Researcher: A tryptophan sits amid helices and loops at this site on a four helix bundle protein from an Acidobacteriota bacterium. The binder is a nanobody, numbered sequentially along its chain rather than by an antibody scheme.

The target sequence is: MARASFWLSHGSMGIKRLDDLVAFKEAVAFKVEVYALVRRSAGADRDFRYRDQLFDAASSVEANIAEGWRRFAAPDMIRFLRYATGSLEEARVRLLDGVDRGYFTREACDGALVHAARCGAATTNLIKSLERFRK

The starting nanobody is: QVQLQESGGGLVQPGGSLRLSCAASGSIDSYDLMGWYRQAPGKQREPVAISLSVDNGRYAEPVKGRFTISRDNAQNKVYLQMNSLKPEDTAVYYCWLNDLLYNVESWGQGTQVTVSS

Predicted structure:
Amino acid sequence: MARASFWLSHGSMGIKRLDDLVAFKEAVAFKVEVYALVRRSAGADRDFRYRDQLFDAASSVEANIAEGWRRFAAPDMIRFLRYATGSLEEARVRLLDGVDRGYFTREACDGALVHAARCGAATTNLIKSLERFRK
Amino acid sequence: QVQLQESGGGLVQPGGSLRLSCAASGSIDSYDLMGWYRQAPGKQREPVAISLSVDNGRYAEPVKGRFTISRDNAQNKVYLQMNSLKPEDTAVYYCWLNDLLYNVESWGQGTQVTVSS
């Protein structure tokens, strides 16, 4: 297919899309796992304030990474990446609060928490690499 | 962790161009960041260019508009196109790759660039 041949040629030029950024991929995976966890818990799904705050935090992770991606050449990229780590910490805390509330077992959260840890590591390491230019 | 080897350095007159190549010993698909650093005699190694892609690069101020970083995943190579070279660009140039998830860095052994009349 002509489009597939074009993509193979372009693939030799390196990372071209936000979807290829590991921090973004892990943020999306985290969000998807959070949505699935809440959907499977009648208690969480009916606790509208809890659910909405958790969903807002989880979706803000990927949104802030995407904003940082658009600003890779600009000084404020690091600021958006730091906003993403803040949103990730908030979402992780709220997810574990769901365990305290009896909405989830701790074990049910393990998949989401692995993606959160991977997202946090990749985002932090990107920030560290960008900061080398300021020294 | 791949091993990196630079090539394409040499002696060039001011205003000239060079293209540095960096060959990897294996696949570079998993490395999210690519970069070039340089070290002039008596100075600390400094970043020159860092990028996630050819269209999304960050460059040190002295080289903006003159240098372009790129990569070829199919050939497992990283490049630095250096135009309008100046004597102050004289340095050993090192390519660098970083796997963001695990913070695994790979460094090349360096290639000398000398810009002189």
């Amino acid at each position: 297919m002509a489009r597939a041949s074009f993509w193979l040629s372009h693939g030799s030029m390196g990372i071209k899309r936000l979807d290829d950024l590991v921090a973004f991929k892990e943020a999306v995976a985290f969000k998807v796992e959070v949505y699935a966890l809440v959907r499977r818990s009648a208690g969480a799904d009916r606790d509208f304030r809890y659910r909405d705050q958790l969903f807002d935090a989880a979706s803000s992770v990927e949104a802030n990474i995407a904003e940082g991606w658009r600003r890779f050449a600009a000084p404020d990229m690091i600021r958006f990446l730091r906003y993403a780590t803040g949103s990730l910490e908030e979402a992780r805390v709220r997810l574990l609060d769901g365990v305290d509330r009896g909405y989830f077992t701790r074990e049910a959260c393990d998949g989401a928490l692995v993606h959160a840890a991977r997202c946090g590591a990749a985002t932090t390491n990107l920030i560290k690499s960008l900061e080398r230019f300021r020294k | 962790q791949v091993q990196l080897q630079e090539s394409g350095g040499g002696l060039v007159q001011p205003g000239g161009s060079l293209r540095l190549s960096c060959a990897a010993s294996g696949s570079i698909d998993s490395y999210d960041l690519m970069g070039w650093y340089r070290q002039a005699p008596g100075k600390q190694r400094e970043p020159v260019a860092i990028s996630l892609s050819v269209d999304n690069g960050r460059y040190a101020e002295p080289v903006k508009g003159r240098f372009t970083i790129s990569r070829d995943n199919a050939q497992n190579k990283v490049y630095l196109q250096m135009n309008s070279l100046k004597p102050e660009d004289t340095a050993v140039y090192y390519c660098w790759l970083n796997d963001l998830l695990y913070n695994v860095e790979s460094w090349g052994q360096g290639t000398q660039v000398t810009v002189s009349s």

Modeller: All structures and binding effects here are computed predictions, not measurements. Initially, the binder's CDR2 meets that tryptophan, target W69, while CDR3 lies along the target helix from R118 to R132. Each mutant is compared with the parent sequence, the best design so far, which only an improvement replaces.

Researcher: If the binder carries R58->Q/N103->D, does its binding get stronger?

Modeller: Yes, it is predicted to strengthen, and this becomes the parent sequence. In CDR2, R58 only skims the target, whereas Q58 hydrogen-bonds to the loop backbone at target F72 and A74. In CDR3, D103 stays against target N125, and its negative charge adds a salt bridge to K128. Either change could account for the gain.

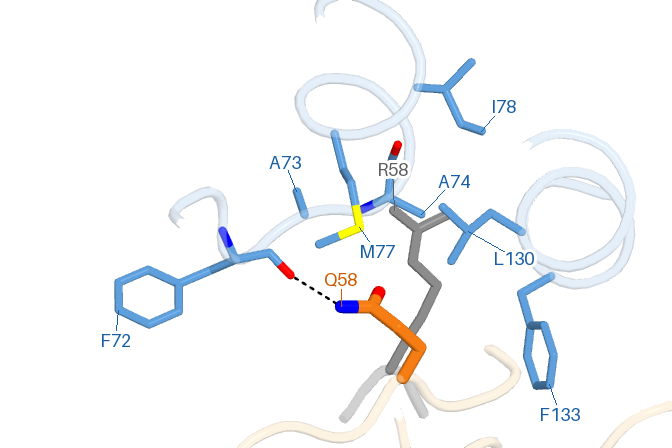
R58->Q beside target F72, A74 and M77, with the old side chain gray, the new one orange and target residues blue. Here and below, any dashes link polar atoms that lie close in one sampled model; the discussion ignores those that don't recur across predictions.

Researcher: Does D32->Q/Q58->M leave it binding any differently?

Modeller: Yes, more strongly in the predictions, so both changes carry forward. In CDR1, D32 hardly reaches the target, while the longer, neutral Q32 hydrogen-bonds to the backbone of target D20 and V22 and rests against L21 and V22. M58 trades hydrogen bonds for broader packing on target F72, A73, A74, M77 and L130. This mutant alone cannot separate their effects.

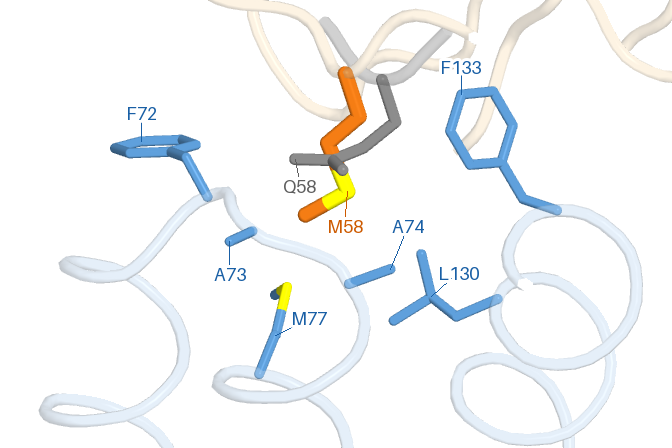
Q58->M among target F72, A74, M77 and L130.

Researcher: Could S53->N/D103->G cost the binder some grip?

Modeller: Yes, the predicted grip loosens. Binder position 53 touches target W69 either way, but G103 has no side chain to pair with K128 and nearly loses N125. The missing salt bridge is a plausible cause, though it is not isolated.

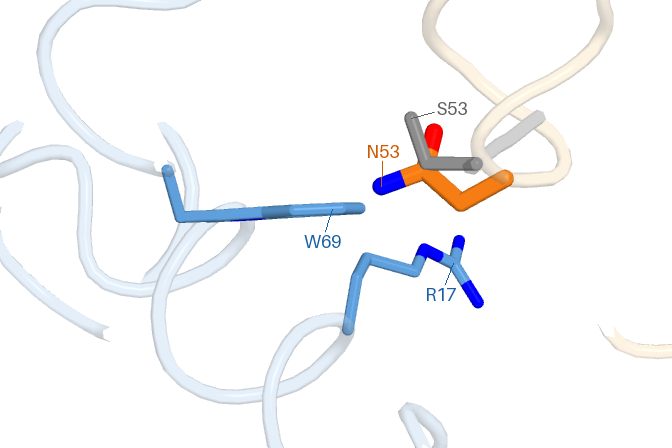
S53->N near target R17 and W69.

Researcher: With G57->T, does binding get stronger?

Modeller: No, it is predicted to weaken instead. Neither residue at this CDR2 position keeps a lasting target contact, yet the binder shifts, and Q32 loses its backbone hydrogen bonds and its contact with target L21. Glycine may permit a loop shape that threonine resists.

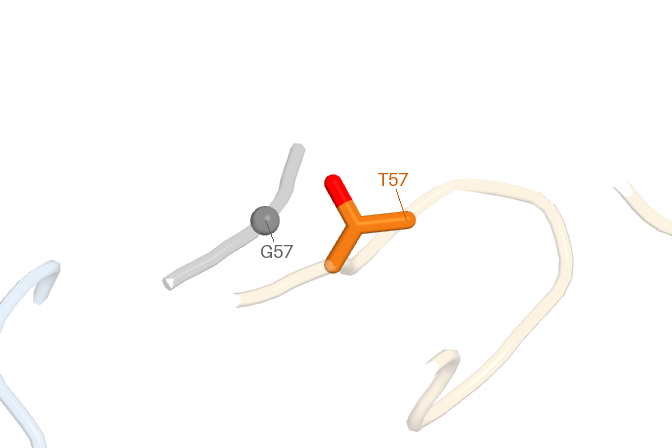
G57->T, with no target residue close enough to show.

Researcher: Does D55->H/L100->I bind any differently from the parent sequence?

Modeller: Yes, more weakly, as modelled. In CDR2, H55 reaches target K16 and R17, where D55 has no steady partner. In CDR3, I100 keeps leucine's contacts with target V22, N125 and L126 and adds A122. However, binder Q32 again loses its hydrogen bonds, which may outweigh those additions.

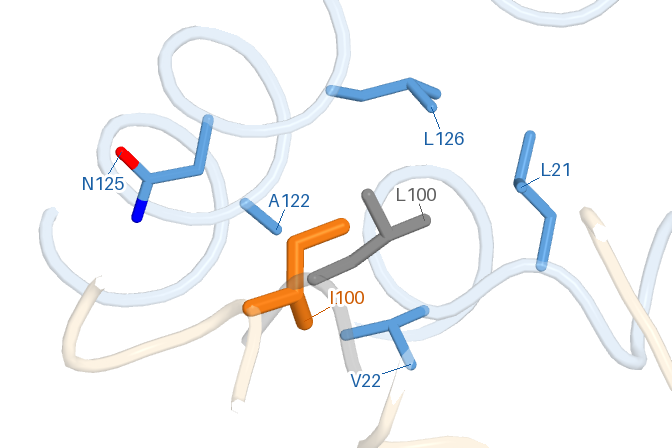
L100->I beside target V22, A122, N125 and L126.

Researcher: Could Q32->Y/D103->E loosen the binder's hold?

Modeller: Yes, the computed hold loosens greatly. Y32 finds no stable contact to replace glutamine's bonds to target D20 and V22, and the binder shifts. E103 preserves the salt bridge to target K128, so suspicion falls on the bulky tyrosine, although the longer acid may also contribute.

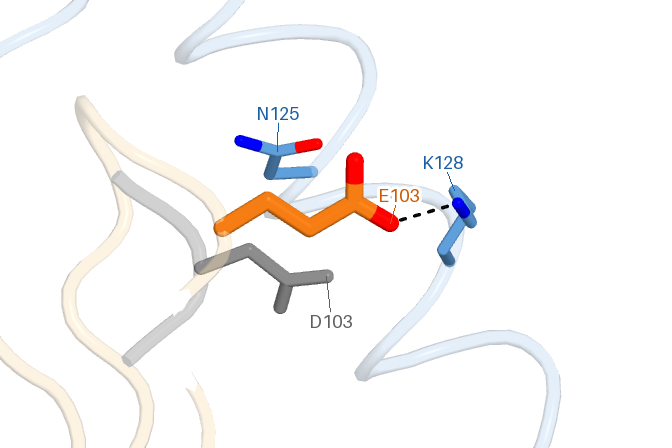
D103->E next to target N125 and K128.

Researcher: If the binder carries L52->G/L101->R, does it bind more strongly?

Modeller: No, predicted binding is far weaker. In the parent sequence, CDR2's L52 nestles against target L21, W69 and L126, and CDR3's L101 against V22 and R118. The mutant cannot be placed reliably, so its contacts are unknown. Removing a hydrophobic side chain and bringing a positive charge near R118 could both hurt.

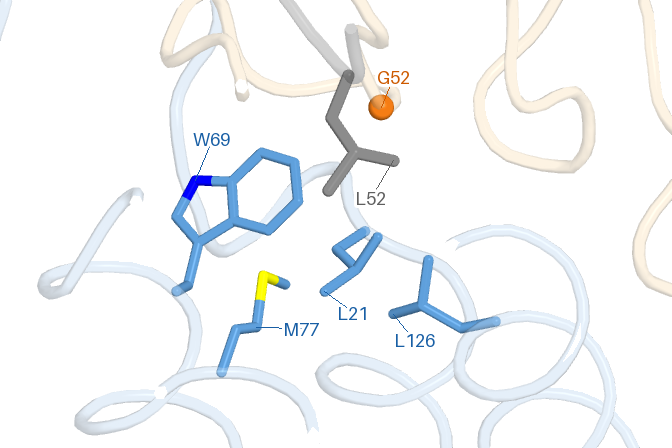
L52->G with target L21, W69, M77 and L126.

Researcher: Does Y59->R make any difference to binding?

Modeller: No, essentially none is predicted, and the parent sequence stays. In CDR2, Y59 just grazes target F133, while R59 leans on W7. Binder N56 gains a hydrogen bond to the backbone of target W69 as V54 loses target M13, perhaps an even trade.

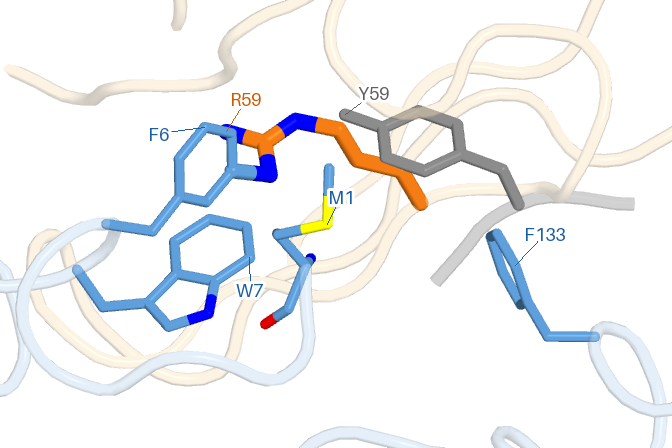
Y59->R near target W7 and F133.

Researcher: Could L52->P/D103->A cost it some grip?

Modeller: Yes, a great deal in the predictions. P52 retains target W69 but loses L21 and L126, while A103 gives up the salt bridge to K128. Hydrophobic packing and charge pairing suffer together, so neither change takes all the blame.

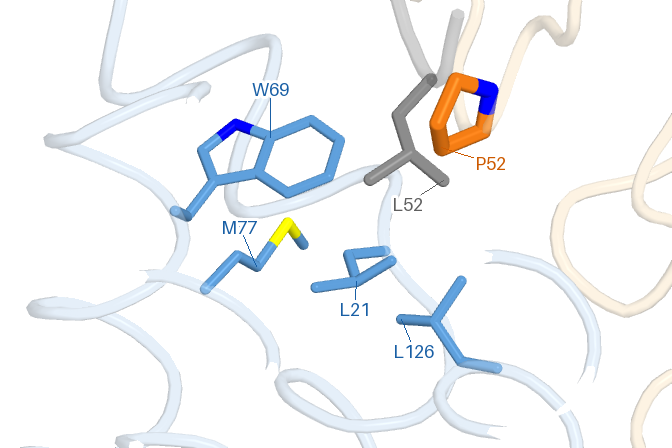
L52->P with target L21, W69 and L126.

Researcher: With L101->Y alone, does binding strengthen?

Modeller: No, it is expected to weaken sharply. Tyrosine stays against target R118 and adds a hydrogen bond to it, but loses leucine's contact with V22. I infer that a compact aliphatic side chain touching both suits this spot better than a ring.

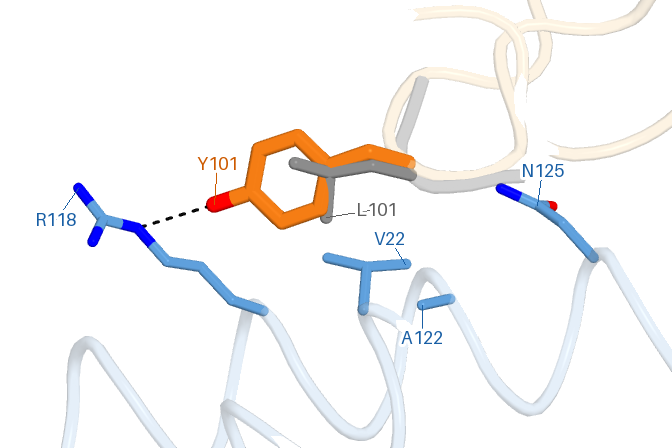
L101->Y beside target V22 and R118.

Researcher: Does L52->I/V54->P leave it binding any differently?

Modeller: Yes, more weakly by prediction. I52 keeps target W69 but exchanges L21 and L126 for M77, and binder position 54 moves from target M13 to I15. Leucine's shape may matter beyond its hydrophobicity, though proline could also constrain CDR2.

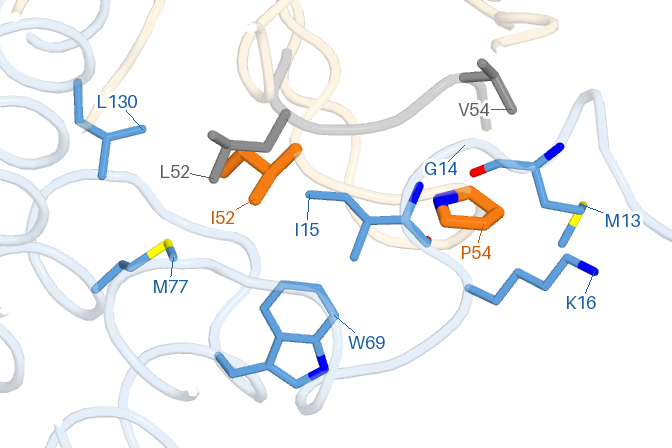
L52->I/V54->P among target M13, I15, W69 and M77.

Researcher: Could D55->W/D103->E weaken its hold?

Modeller: Yes, the modelled hold is much weaker. Unlike D55, W55 reaches target L8 and R17, and E103 still pairs with K128. But the binder repositions, separating Q32 from target D20, L52 from L126 and V54 from M13. Accommodating tryptophan may be responsible, although E103 is not cleared.

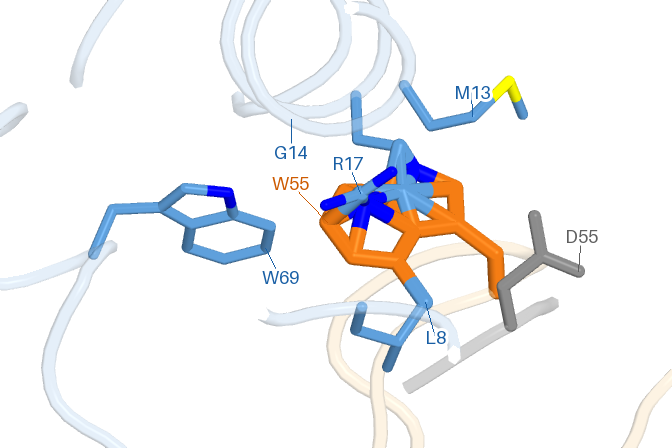
D55->W near target L8, M13 and R17, with the old binder laid onto the new pose.

Researcher: If it carries L33->R/Y59->R, does binding get stronger?

Modeller: No, predicted binding falls steeply, and no dependable arrangement of the complex emerges. Since Y59->R alone is about neutral, L33->R is the likely cause. In CDR1, L33 lies against target L126, a hydrophobic neighbour poorly suited to a charged arginine.

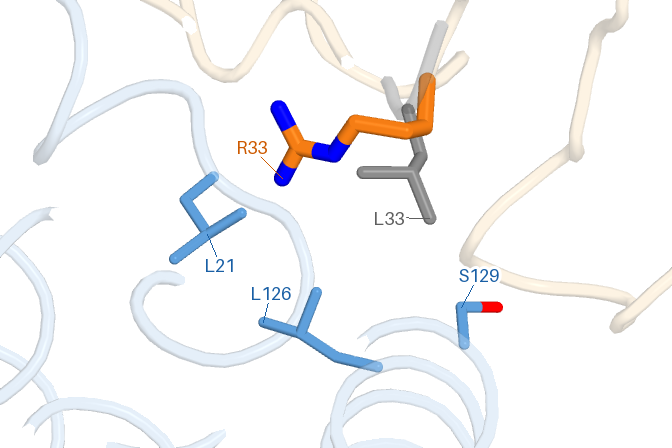
L33->R near target L21, L126 and S129, with the mutant laid onto the earlier design's pose.

Researcher: Does V54->Y/L101->F bind any differently?

Modeller: Yes, far more weakly in the predictions. The binder shifts, and Y54 meets target R17 instead of M13. F101 keeps target R118 but loses V22, as tyrosine does there. A new salt bridge from binder D55 to target R17 apparently cannot compensate.

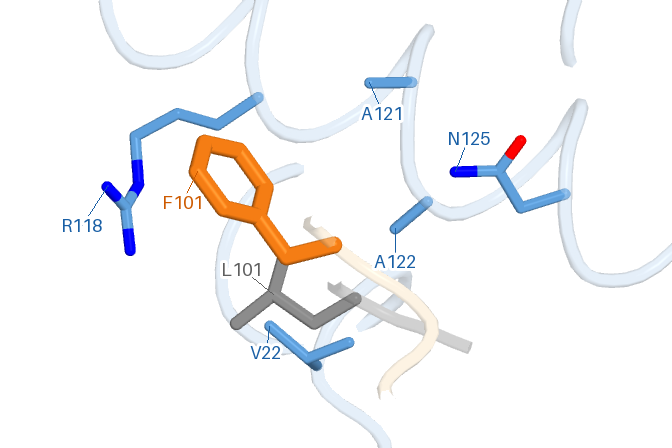
L101->F beside target V22, R118 and A122.

Researcher: Could V54->Q/Y59->V cost some grip?

Modeller: Yes, the computed grip slackens. Polar Q54 loses valine's contact with target M13, while position 59 still only brushes F133. CDR1 contacts also rearrange: S30 and Y31 engage target D20 and V22 as Q32 loses its hydrogen bonds to them. The local contacts don't explain that rearrangement.

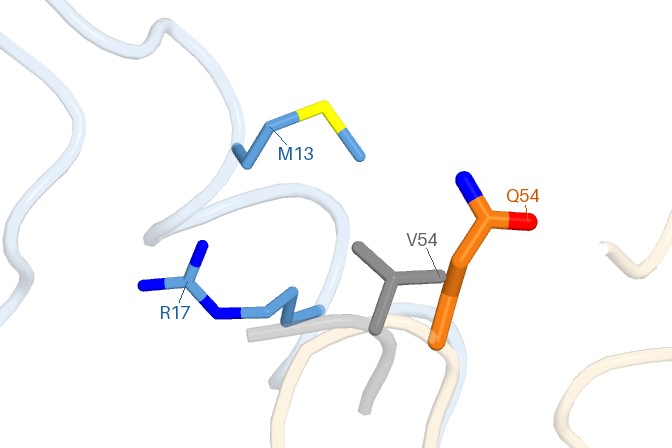
V54->Q near target M13 and R17.

Researcher: With M58->Q, does binding get stronger?

Modeller: Yes, it is predicted to strengthen, giving a new parent sequence. Methionine's broad packing gives way to a hydrogen bond to the backbone of target F72, and binder W96 gains contact with target S129. The target loop seems to prefer a polar partner. This design differs from the first mutant only by D32->Q, so that change earns credit too.

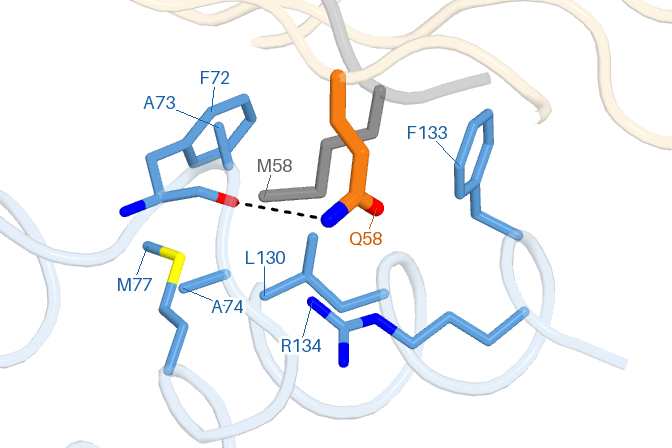
M58->Q beside target F72, A74, M77 and L130.

Researcher: Does Q58->F/Y102->D bind any differently from that parent sequence?

Modeller: Yes, more weakly, as computed. F58 touches the same target residues as methionine and forfeits the backbone hydrogen bond. In CDR3, D102 loses tyrosine's hydrogen bond to target R118 and scarcely reaches N125. Either loss could matter.

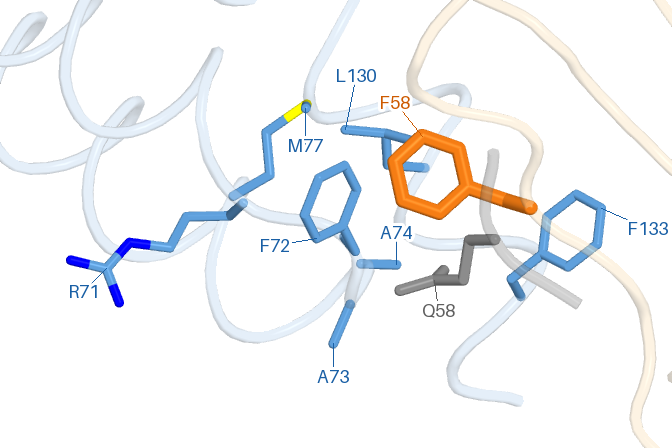
Q58->F among target F72, A73, A74, M77 and L130.

Researcher: Could L52->R/N56->Y loosen the grip?

Modeller: Yes, the predicted grip loosens severely. R52 hydrogen-bonds to the backbone of target W69 and touches W69 and M77, but abandons L21, F72 and L126. Y56 keeps asparagine's contact with target F72 and adds a bond to its backbone. These new bonds probably cannot repay the loss of leucine's hydrophobic fit, though the two changes are not separated.

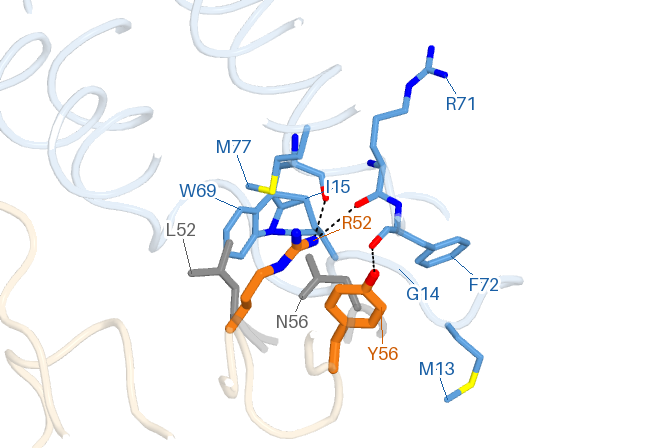
L52->R/N56->Y near target W69, F72 and M77.

Researcher: Which design comes out best overall?

Modeller: The one carrying D32->Q/R58->Q/N103->D, with a confidently modelled interface and far better predicted binding than the start.

Its sequence is: QVQLQESGGGLVQPGGSLRLSCAASGSIDSYQLMGWYRQAPGKQREPVAISLSVDNGQYAEPVKGRFTISRDNAQNKVYLQMNSLKPEDTAVYYCWLNDLLYDVESWGQGTQVTVSS

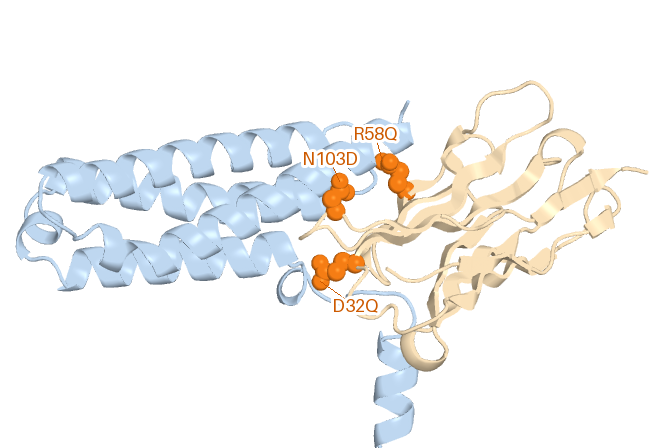
The whole final complex, with the target pale blue, the binder pale orange and the side chains of D32->Q/R58->Q/N103->D as orange spheres.

Researcher: What does this target want from a binder?

Modeller: The predictions favor leucines over its hydrophobic centre: binder L52 against target L21, W69, F72 and L126, L33 against L126, L100 against V22 and L126, and L101 spanning V22 and R118. Around them, they favor glutamines that bond to loop backbone, with binder Q32 at target D20 and V22 and Q58 at F72. Along the helix, binder acids D103 and E105 pair with target K128 and R132, and Y102 bonds to R118, though none of these is assessed alone.

They disfavor an aromatic ring at binder position 101, threonine in place of G57 and, probably, arginine at 33. Every mutant replacing L52 or V54 also fares worse, always alongside another change. Avoid bulk that adds contacts at the expense of the backbone hydrogen bonds or the leucines' fit.